Interviewer: Which surface does the binder cover? The target is a Phage-Barnase-EndoU-ColicinE5/D-RelE like nuclease 3 domain-containing protein from Katanobacteria, possibly just one domain of it, and the binder is a 64-residue minibinder.

Target: MINTLVNLEDQEEIYTAKSPNGKTIRTHTDYWSKIKNVKHQELKYSLQDALGTISNPDFIHKSLKDDTMQIFYKTQEDGFCLICVVKALNGEGFLVTAYQTKKPKPKGELIWQK

Starting binder: MSEEENMSAEEAMRAFKLFLRFLSEVEKNGGSKEDVYEMIKKSKYARFLKSLFYFFFIGEDDDD

Folding the sequences together gives this model.
Amino acid sequence: MINTLVNLEDQEEIYTAKSPNGKTIRTHTDYWSKIKNVKHQELKYSLQDALGTISNPDFIHKSLKDDTMQIFYKTQEDGFCLICVVKALNGEGFLVTAYQTKKPKPKGELIWQK
Amino acid sequence: MSEEENMSAEEAMRAFKLFLRFLSEVEKNGGSKEDVYEMIKKSKYARFLKSLFYFFFIGEDDDD
């Protein structure tokens, strides 16, 4: 007798946001969960909030540590800045991590604002 | 010239999914970030994934 697996879920959903500097940034629902559960358990924003920061940031800087990383900043209604770190490639990118702070200190090259 | 500089978008996506798989396997088996790093070192995409590892586990801000 052959049994079919019953617990198939759409856990592999890829979400995208288009940045104002022309990149299609991808993320995975599973990866967002790992950001929150492993590194930033205090993070109070949703994946939707991260996609919104990528698509409509206040500004974007390059990372000083790795010029392939772009850091998207958007101040939220509660006064925290939601920061999304993106690995950028030719027209595409991937969300690497996210965190929040009331004192953002961008240091790399400014590559987009407003 | 580094192999990371010549990665296509499709290769980068595969490497990113491999990183996600390493995280999941270590989590399932009760391992640590050092186990993830060892898997990265043995992988085809080691240089690319080391940068992801740094930003994911170490980051620019360690106050958390």

Designer: It covers a helical stretch of the target, including Y31, K34, I35 and V38, and neighbouring strands carrying V85, K87, F94 and V96. The binder meets them mainly with its first and third helices. All the structures and outcomes here are computed, so they are plausible predictions that no experiment has checked.

Interviewer: Does the binder gain or lose affinity with A12Q?

Designer: It is predicted to gain a great deal. The alanine, in the first helix, touches target F94. Glutamine keeps that contact, reaches target L89 and hydrogen-bonds to its backbone. The longer side chain probably fills space that alanine leaves empty. A12Q joins the baseline, the best design so far, against which each candidate is judged.

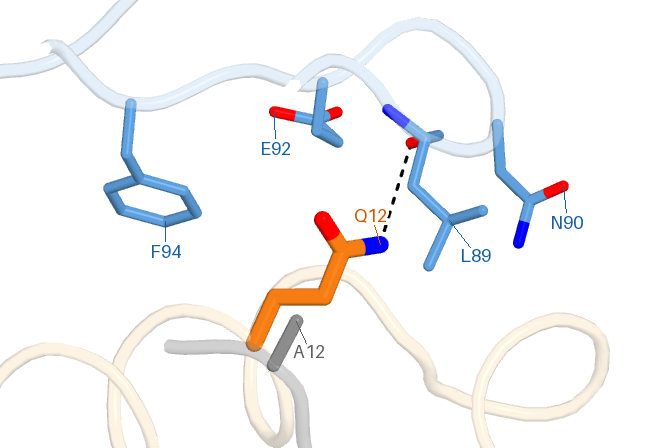
A12Q near target L89, N90, E92 and F94, with the old side chain gray, the new one orange and target residues blue. These views use one predicted model apiece and draw its polar contacts as dashes; a bond that most other predictions lack is treated as absent in the text.

Interviewer: Does M13E weaken binding?

Designer: Yes, in the model it does. Methionine lies against target I14, R26 and F94. Glutamate forms a salt bridge with R26 and a hydrogen bond with target H28, but gives up I14, and binder L20 loses H28. The polar bonds apparently don't repay the lost packing and the cost of stripping water from a charge.

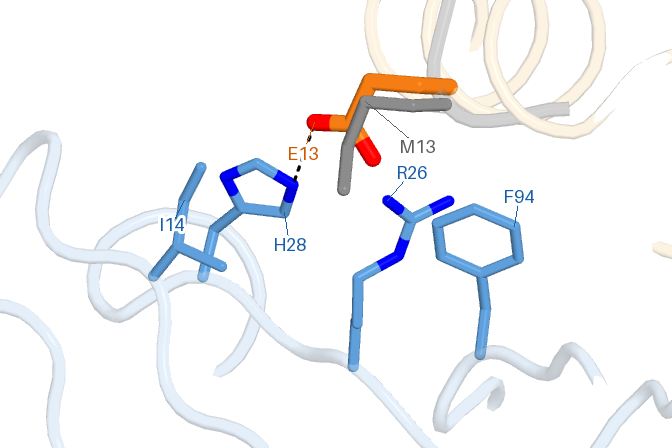
M13E with target I14, R26, H28 and F94.

Interviewer: How does S24W affect recognition of the target?

Designer: Recognition is expected to suffer. Serine and tryptophan both only graze target K34 from the first helix, so the large ring adds no real packing. The contacts don't explain the decline.

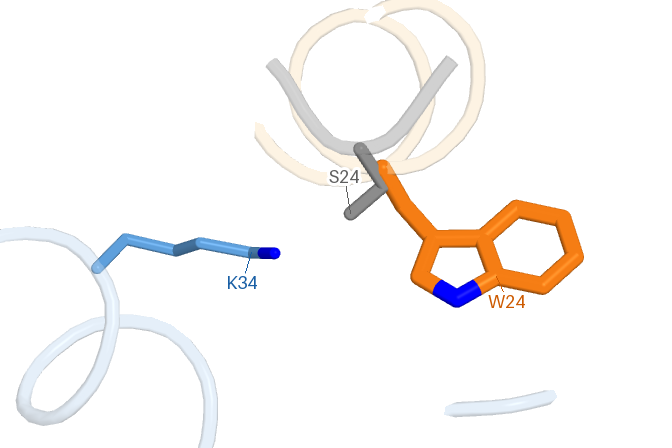
S24W beside target K34.

Interviewer: Suppose E5K is introduced. What happens to binding?

Designer: Probably little change at all, going by the prediction. This loop residue makes a backbone hydrogen bond to target N90 either way, which may be why reversing its charge matters so little. The baseline keeps E5.

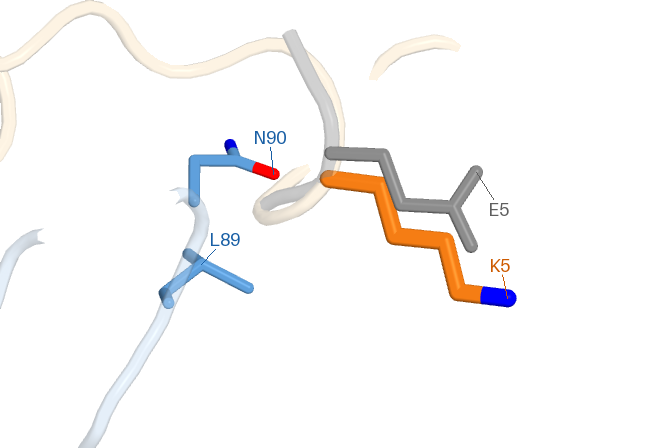
E5K near target L89 and N90.

Interviewer: What's F56L likely to do to binding?

Designer: Enhance it, the model suggests. In the third helix, phenylalanine touches target Y31, K34, I35 and V38, with a backbone hydrogen bond to K39. Leucine keeps only I35 and V38, while binder F57 now also meets V38 and binder E60 loses a hydrogen bond to target S63. A smaller hydrophobic side chain may seat the helix more comfortably, despite touching less. F56L is carried forward.

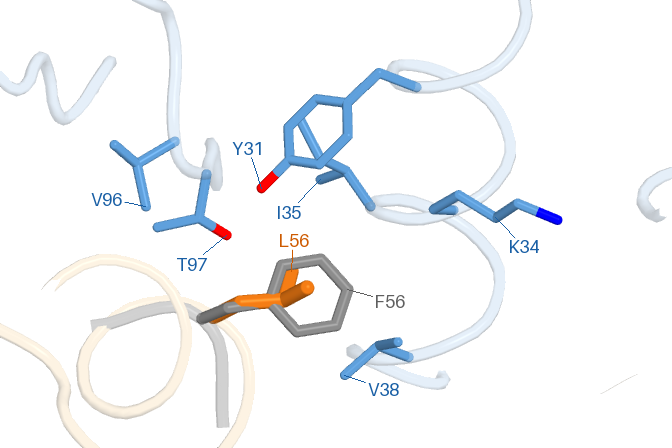
F56L among target Y31, K34, I35, V38, V96 and T97.

Interviewer: Does E4S/Y54F gain or lose affinity?

Designer: It loses predicted affinity. Binder E4, in the opening loop, has a salt bridge with target K87 and leans on L89, whereas serine hardly reaches either. At position 54, in the third helix, phenylalanine still rests against target K65 but lacks tyrosine's hydroxyl and its hydrogen bond. Either loss could be responsible, and the return of binder E60's bond to target S63 doesn't compensate.

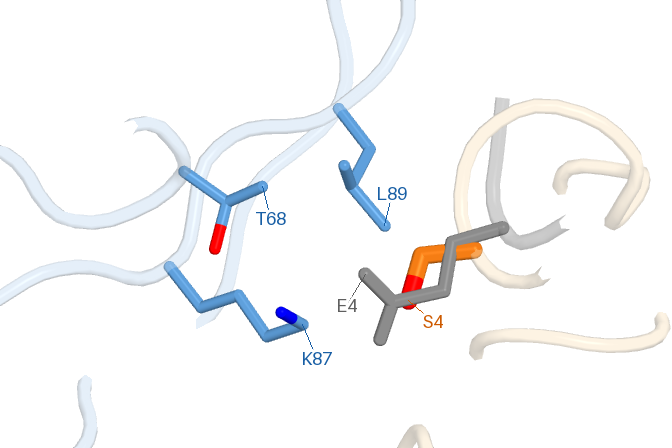
E4S near target T68, K87 and L89.

Interviewer: Is binding weaker with F16W/F55Q?

Designer: Yes, it is predicted to be. Tryptophan keeps binder F16's contacts with target Y31 and F94 and adds T27 and H28. Glutamine keeps binder F55's contacts with target M69 and V85 and adds V96, but loses S63 and D66. A polar amide may suit those hydrophobic neighbours poorly, or the tryptophan may crowd its site. This candidate can't separate the two.

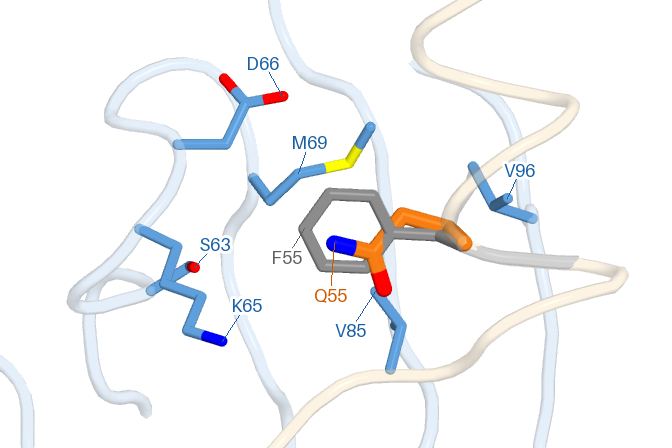
F55Q among target S63, K65, D66, M69, V85 and V96.

Interviewer: Can you help me understand the effect of E27K on recognition?

Designer: Modelled recognition suffers. The glutamate, in the first helix, forms a salt bridge with target K34. Lysine instead hydrogen-bonds to the backbone of target N37, and the binder settles differently, losing contacts with target I14, L89 and N90 while gaining others. Replacing K34's acidic partner with a like charge is a plausible cause.

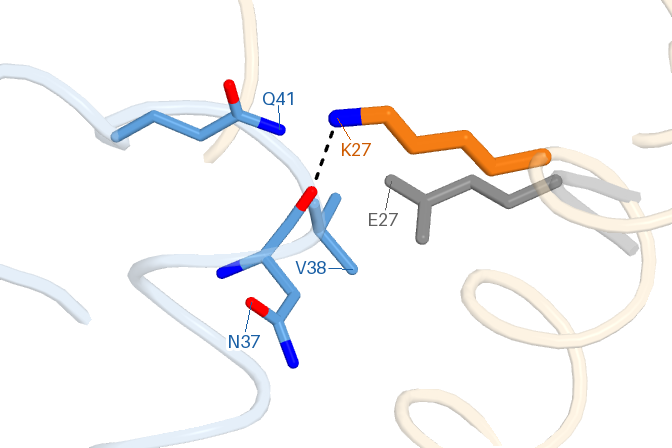
E27K near target N37, V38 and Q41, with the old binder laid onto the new pose.

Interviewer: Suppose the binder carries K28W/L56V. What then?

Designer: Binding would probably weaken, according to the model. Binder position 28 has no lasting contact with the target as either residue. Valine at 56 keeps target V38 but trades I35 for V96. I suspect it is too short to fill leucine's place, though the tryptophan could contribute, and both residues suit a helix less well than those they replace.

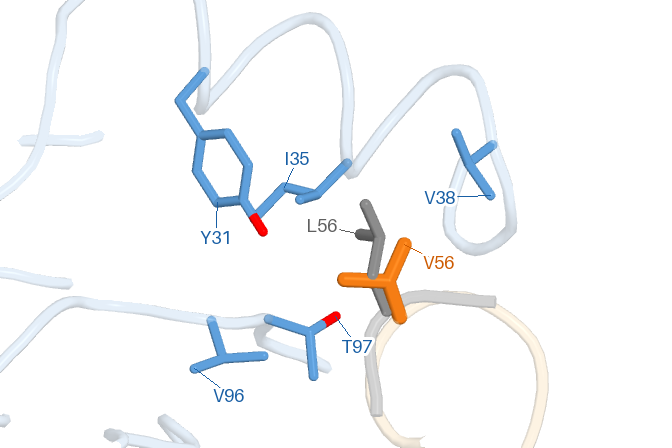
L56V among target Y31, I35, V38, V96 and T97.

Interviewer: What is L56K likely to do?

Designer: Diminish predicted binding severely. Lysine hydrogen-bonds to the backbone of target K34 but abandons I35 and V38. Binder F57 also loses V38, and binder L20 loses target D30 and K34. This hydrophobic patch, flanked by the target's own lysines, seems a poor home for a positive charge.

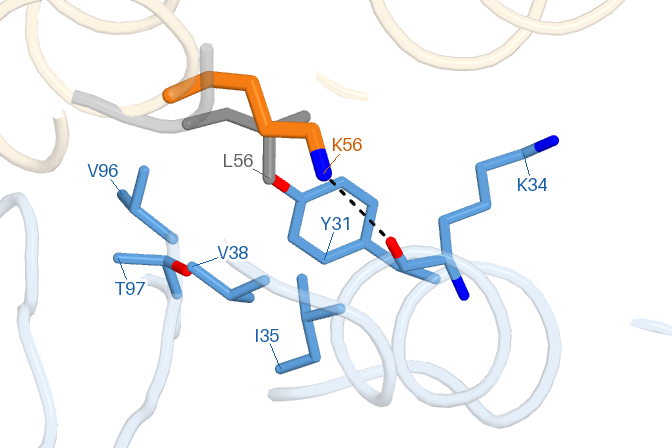
L56K among target Y31, K34, I35, V38, V96 and T97.

Interviewer: Is affinity gained or lost with D62Y?

Designer: Lost, by the prediction. In the binder's tail, aspartate and tyrosine both lie against target Y99, yet the whole binder repositions. Its E10 gains a salt bridge with target R26, while its E4, E5 and M13 let go of target L89, N90 and I14, respectively. The local contacts don't show why it moves.

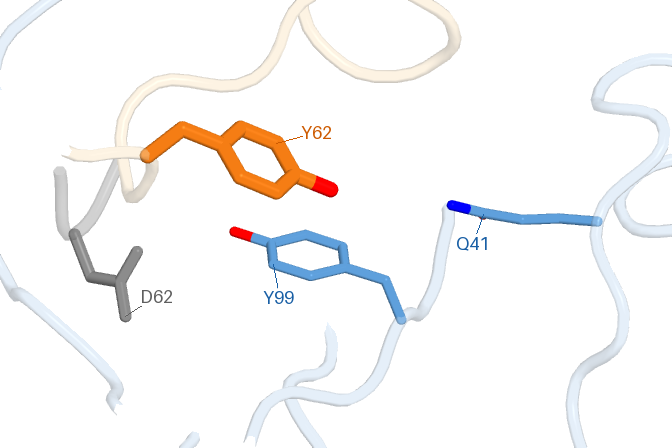
D62Y near target Q41 and Y99, with the old binder laid onto the new pose.

Interviewer: Does L23P/E27D weaken binding?

Designer: Yes, the predicted loss is large. Binder L23 rests against target Y31 and K34, and binder E27 pairs with K34. Neither replacement stays in contact with the target. Proline lacks the backbone NH that a helix needs and may distort the first helix, while aspartate has the same charge as glutamate but less reach. Their shares of the damage are unknown.

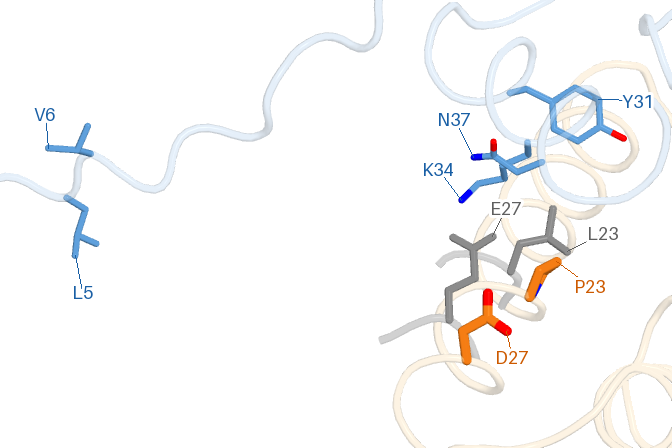
L23P/E27D with target L5, V6, Y31, K34 and N37.

Interviewer: What does Q12E mean for recognition?

Designer: Recognition is predicted to decline. Glutamate keeps glutamine's contacts with target L89 and F94 and adds a hydrogen bond to N90, but it brings a negative charge close to target E92. Binder E4 and E5 also lose their contacts with L89 and N90. Since the two side chains are so alike in shape, repulsion is the likeliest explanation.

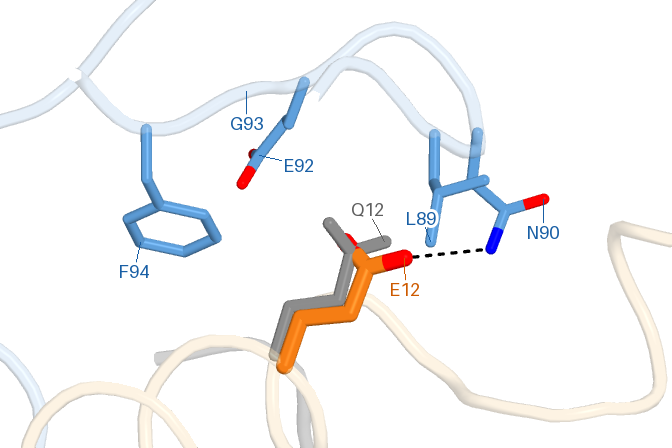
Q12E with target L89, N90, E92, G93 and F94.

Interviewer: Suppose F57L/D62Q goes in. What happens?

Designer: The computed binding weakens. Leucine at 57 loses phenylalanine's contact with target V38, and glutamine at 62 leaves target Y99 to brush K105 and K107. The binder repositions much as it does with D62Y, and its Q12 loses target L89. Both candidates remove D62, which hints that the aspartate matters, but F57L may also be costly.

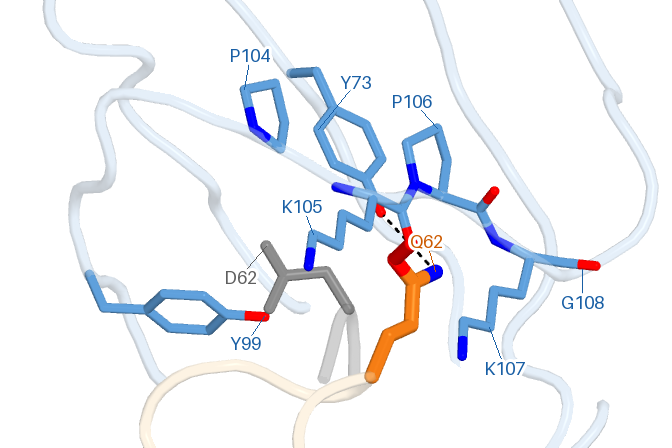
D62Q near target Y73, Y99 and the stretch from P104 to G108.

Interviewer: What is A9P/D64Q likely to do to binding?

Designer: Likely enhance it, in the model. Proline keeps alanine's contact with target E92, near the start of the first helix, where proline is usually tolerated. At the binder's last position, aspartate only skims target K107. Glutamine nestles against target I71, V85 and Y99, makes a backbone hydrogen bond to target S63, and pairs backbone to backbone with target L64. Binder D61 gains a salt bridge with target K39 and contact with Y99, and binder D62 gains a backbone hydrogen bond to K107. The anchored tail looks like the explanation, but neither swap appears alone. Both enter the baseline.

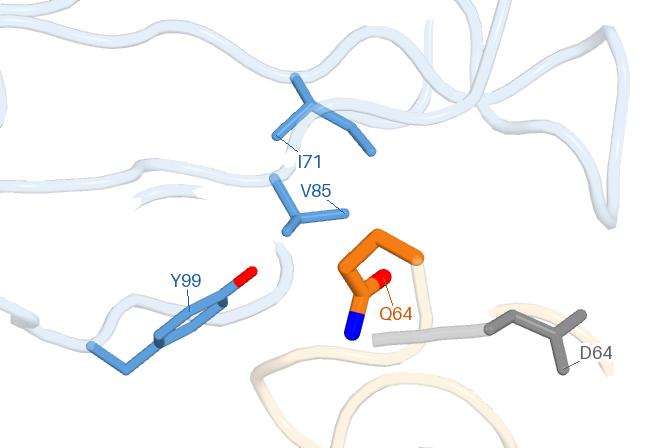
D64Q with target I71, V85 and Y99, with the old binder laid onto the new pose.

Interviewer: Does Q12R gain or lose affinity?

Designer: Neither; predicted affinity is about the same. Arginine keeps the contacts with target L89 and F94 and adds a salt bridge with E92, while binder D62 loses its bond to target K107. These may offset each other, or the salt bridge may be worth little in water. Q12 stays.

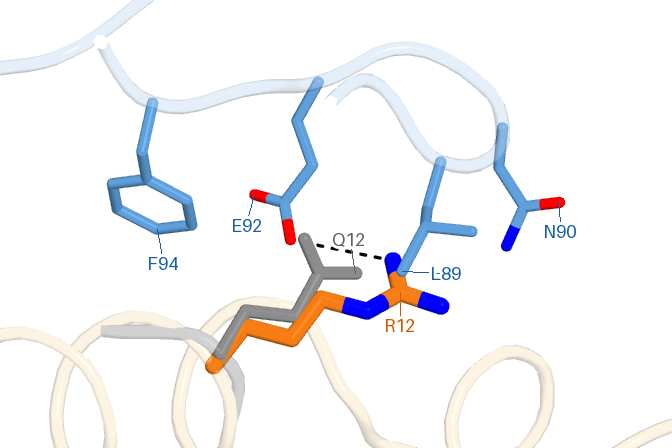
Q12R with target L89, N90, E92 and F94.

Interviewer: Which design is best overall?

Designer: The one carrying A9P/A12Q/F56L/D64Q. It is predicted to bind far better than the start, and its interface is modelled with confidence.

Final binder: MSEEENMSPEEQMRAFKLFLRFLSEVEKNGGSKEDVYEMIKKSKYARFLKSLFYFLFIGEDDDQ

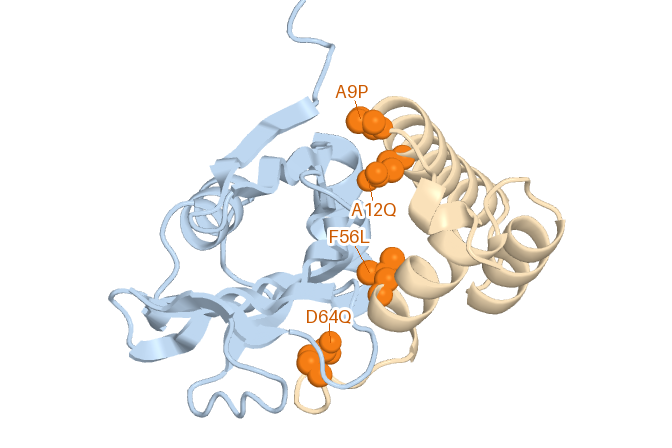
The final complex, with the target pale blue, the binder pale orange and the side chains that differ from the start as orange spheres.

Interviewer: So what does this target want from a binder?

Designer: The predictions favor a hydrophobic core with well-placed polar partners around it. In the binder's first helix, M13, F16, F19, L20 and L23 cover the surface around target F94 and Y31. Position 12 does best with glutamine or arginine, long enough to reach target L89 and carrying no negative charge beside E92. In the third helix, F48, L52, F55 and F57 supply more packing, and leucine is the preferred residue at 56, against target I35 and V38.

Around that core, the predictions favor keeping binder E4 for target K87, E27 for target K34 and Y54 for target K65. They also favor a tail with acidic D61, D62 and D63 near target K39, K65 and K107, ending in an uncharged Q64, which comes paired with P9.

They argue against lysine at binder 27 or 56, glutamate at 12 or 13, and bulky aromatics at 24 or 62, and probably against proline in the middle of the first helix. An extra salt bridge or hydrogen bond is no guarantee of better predicted binding, especially when it costs hydrophobic packing.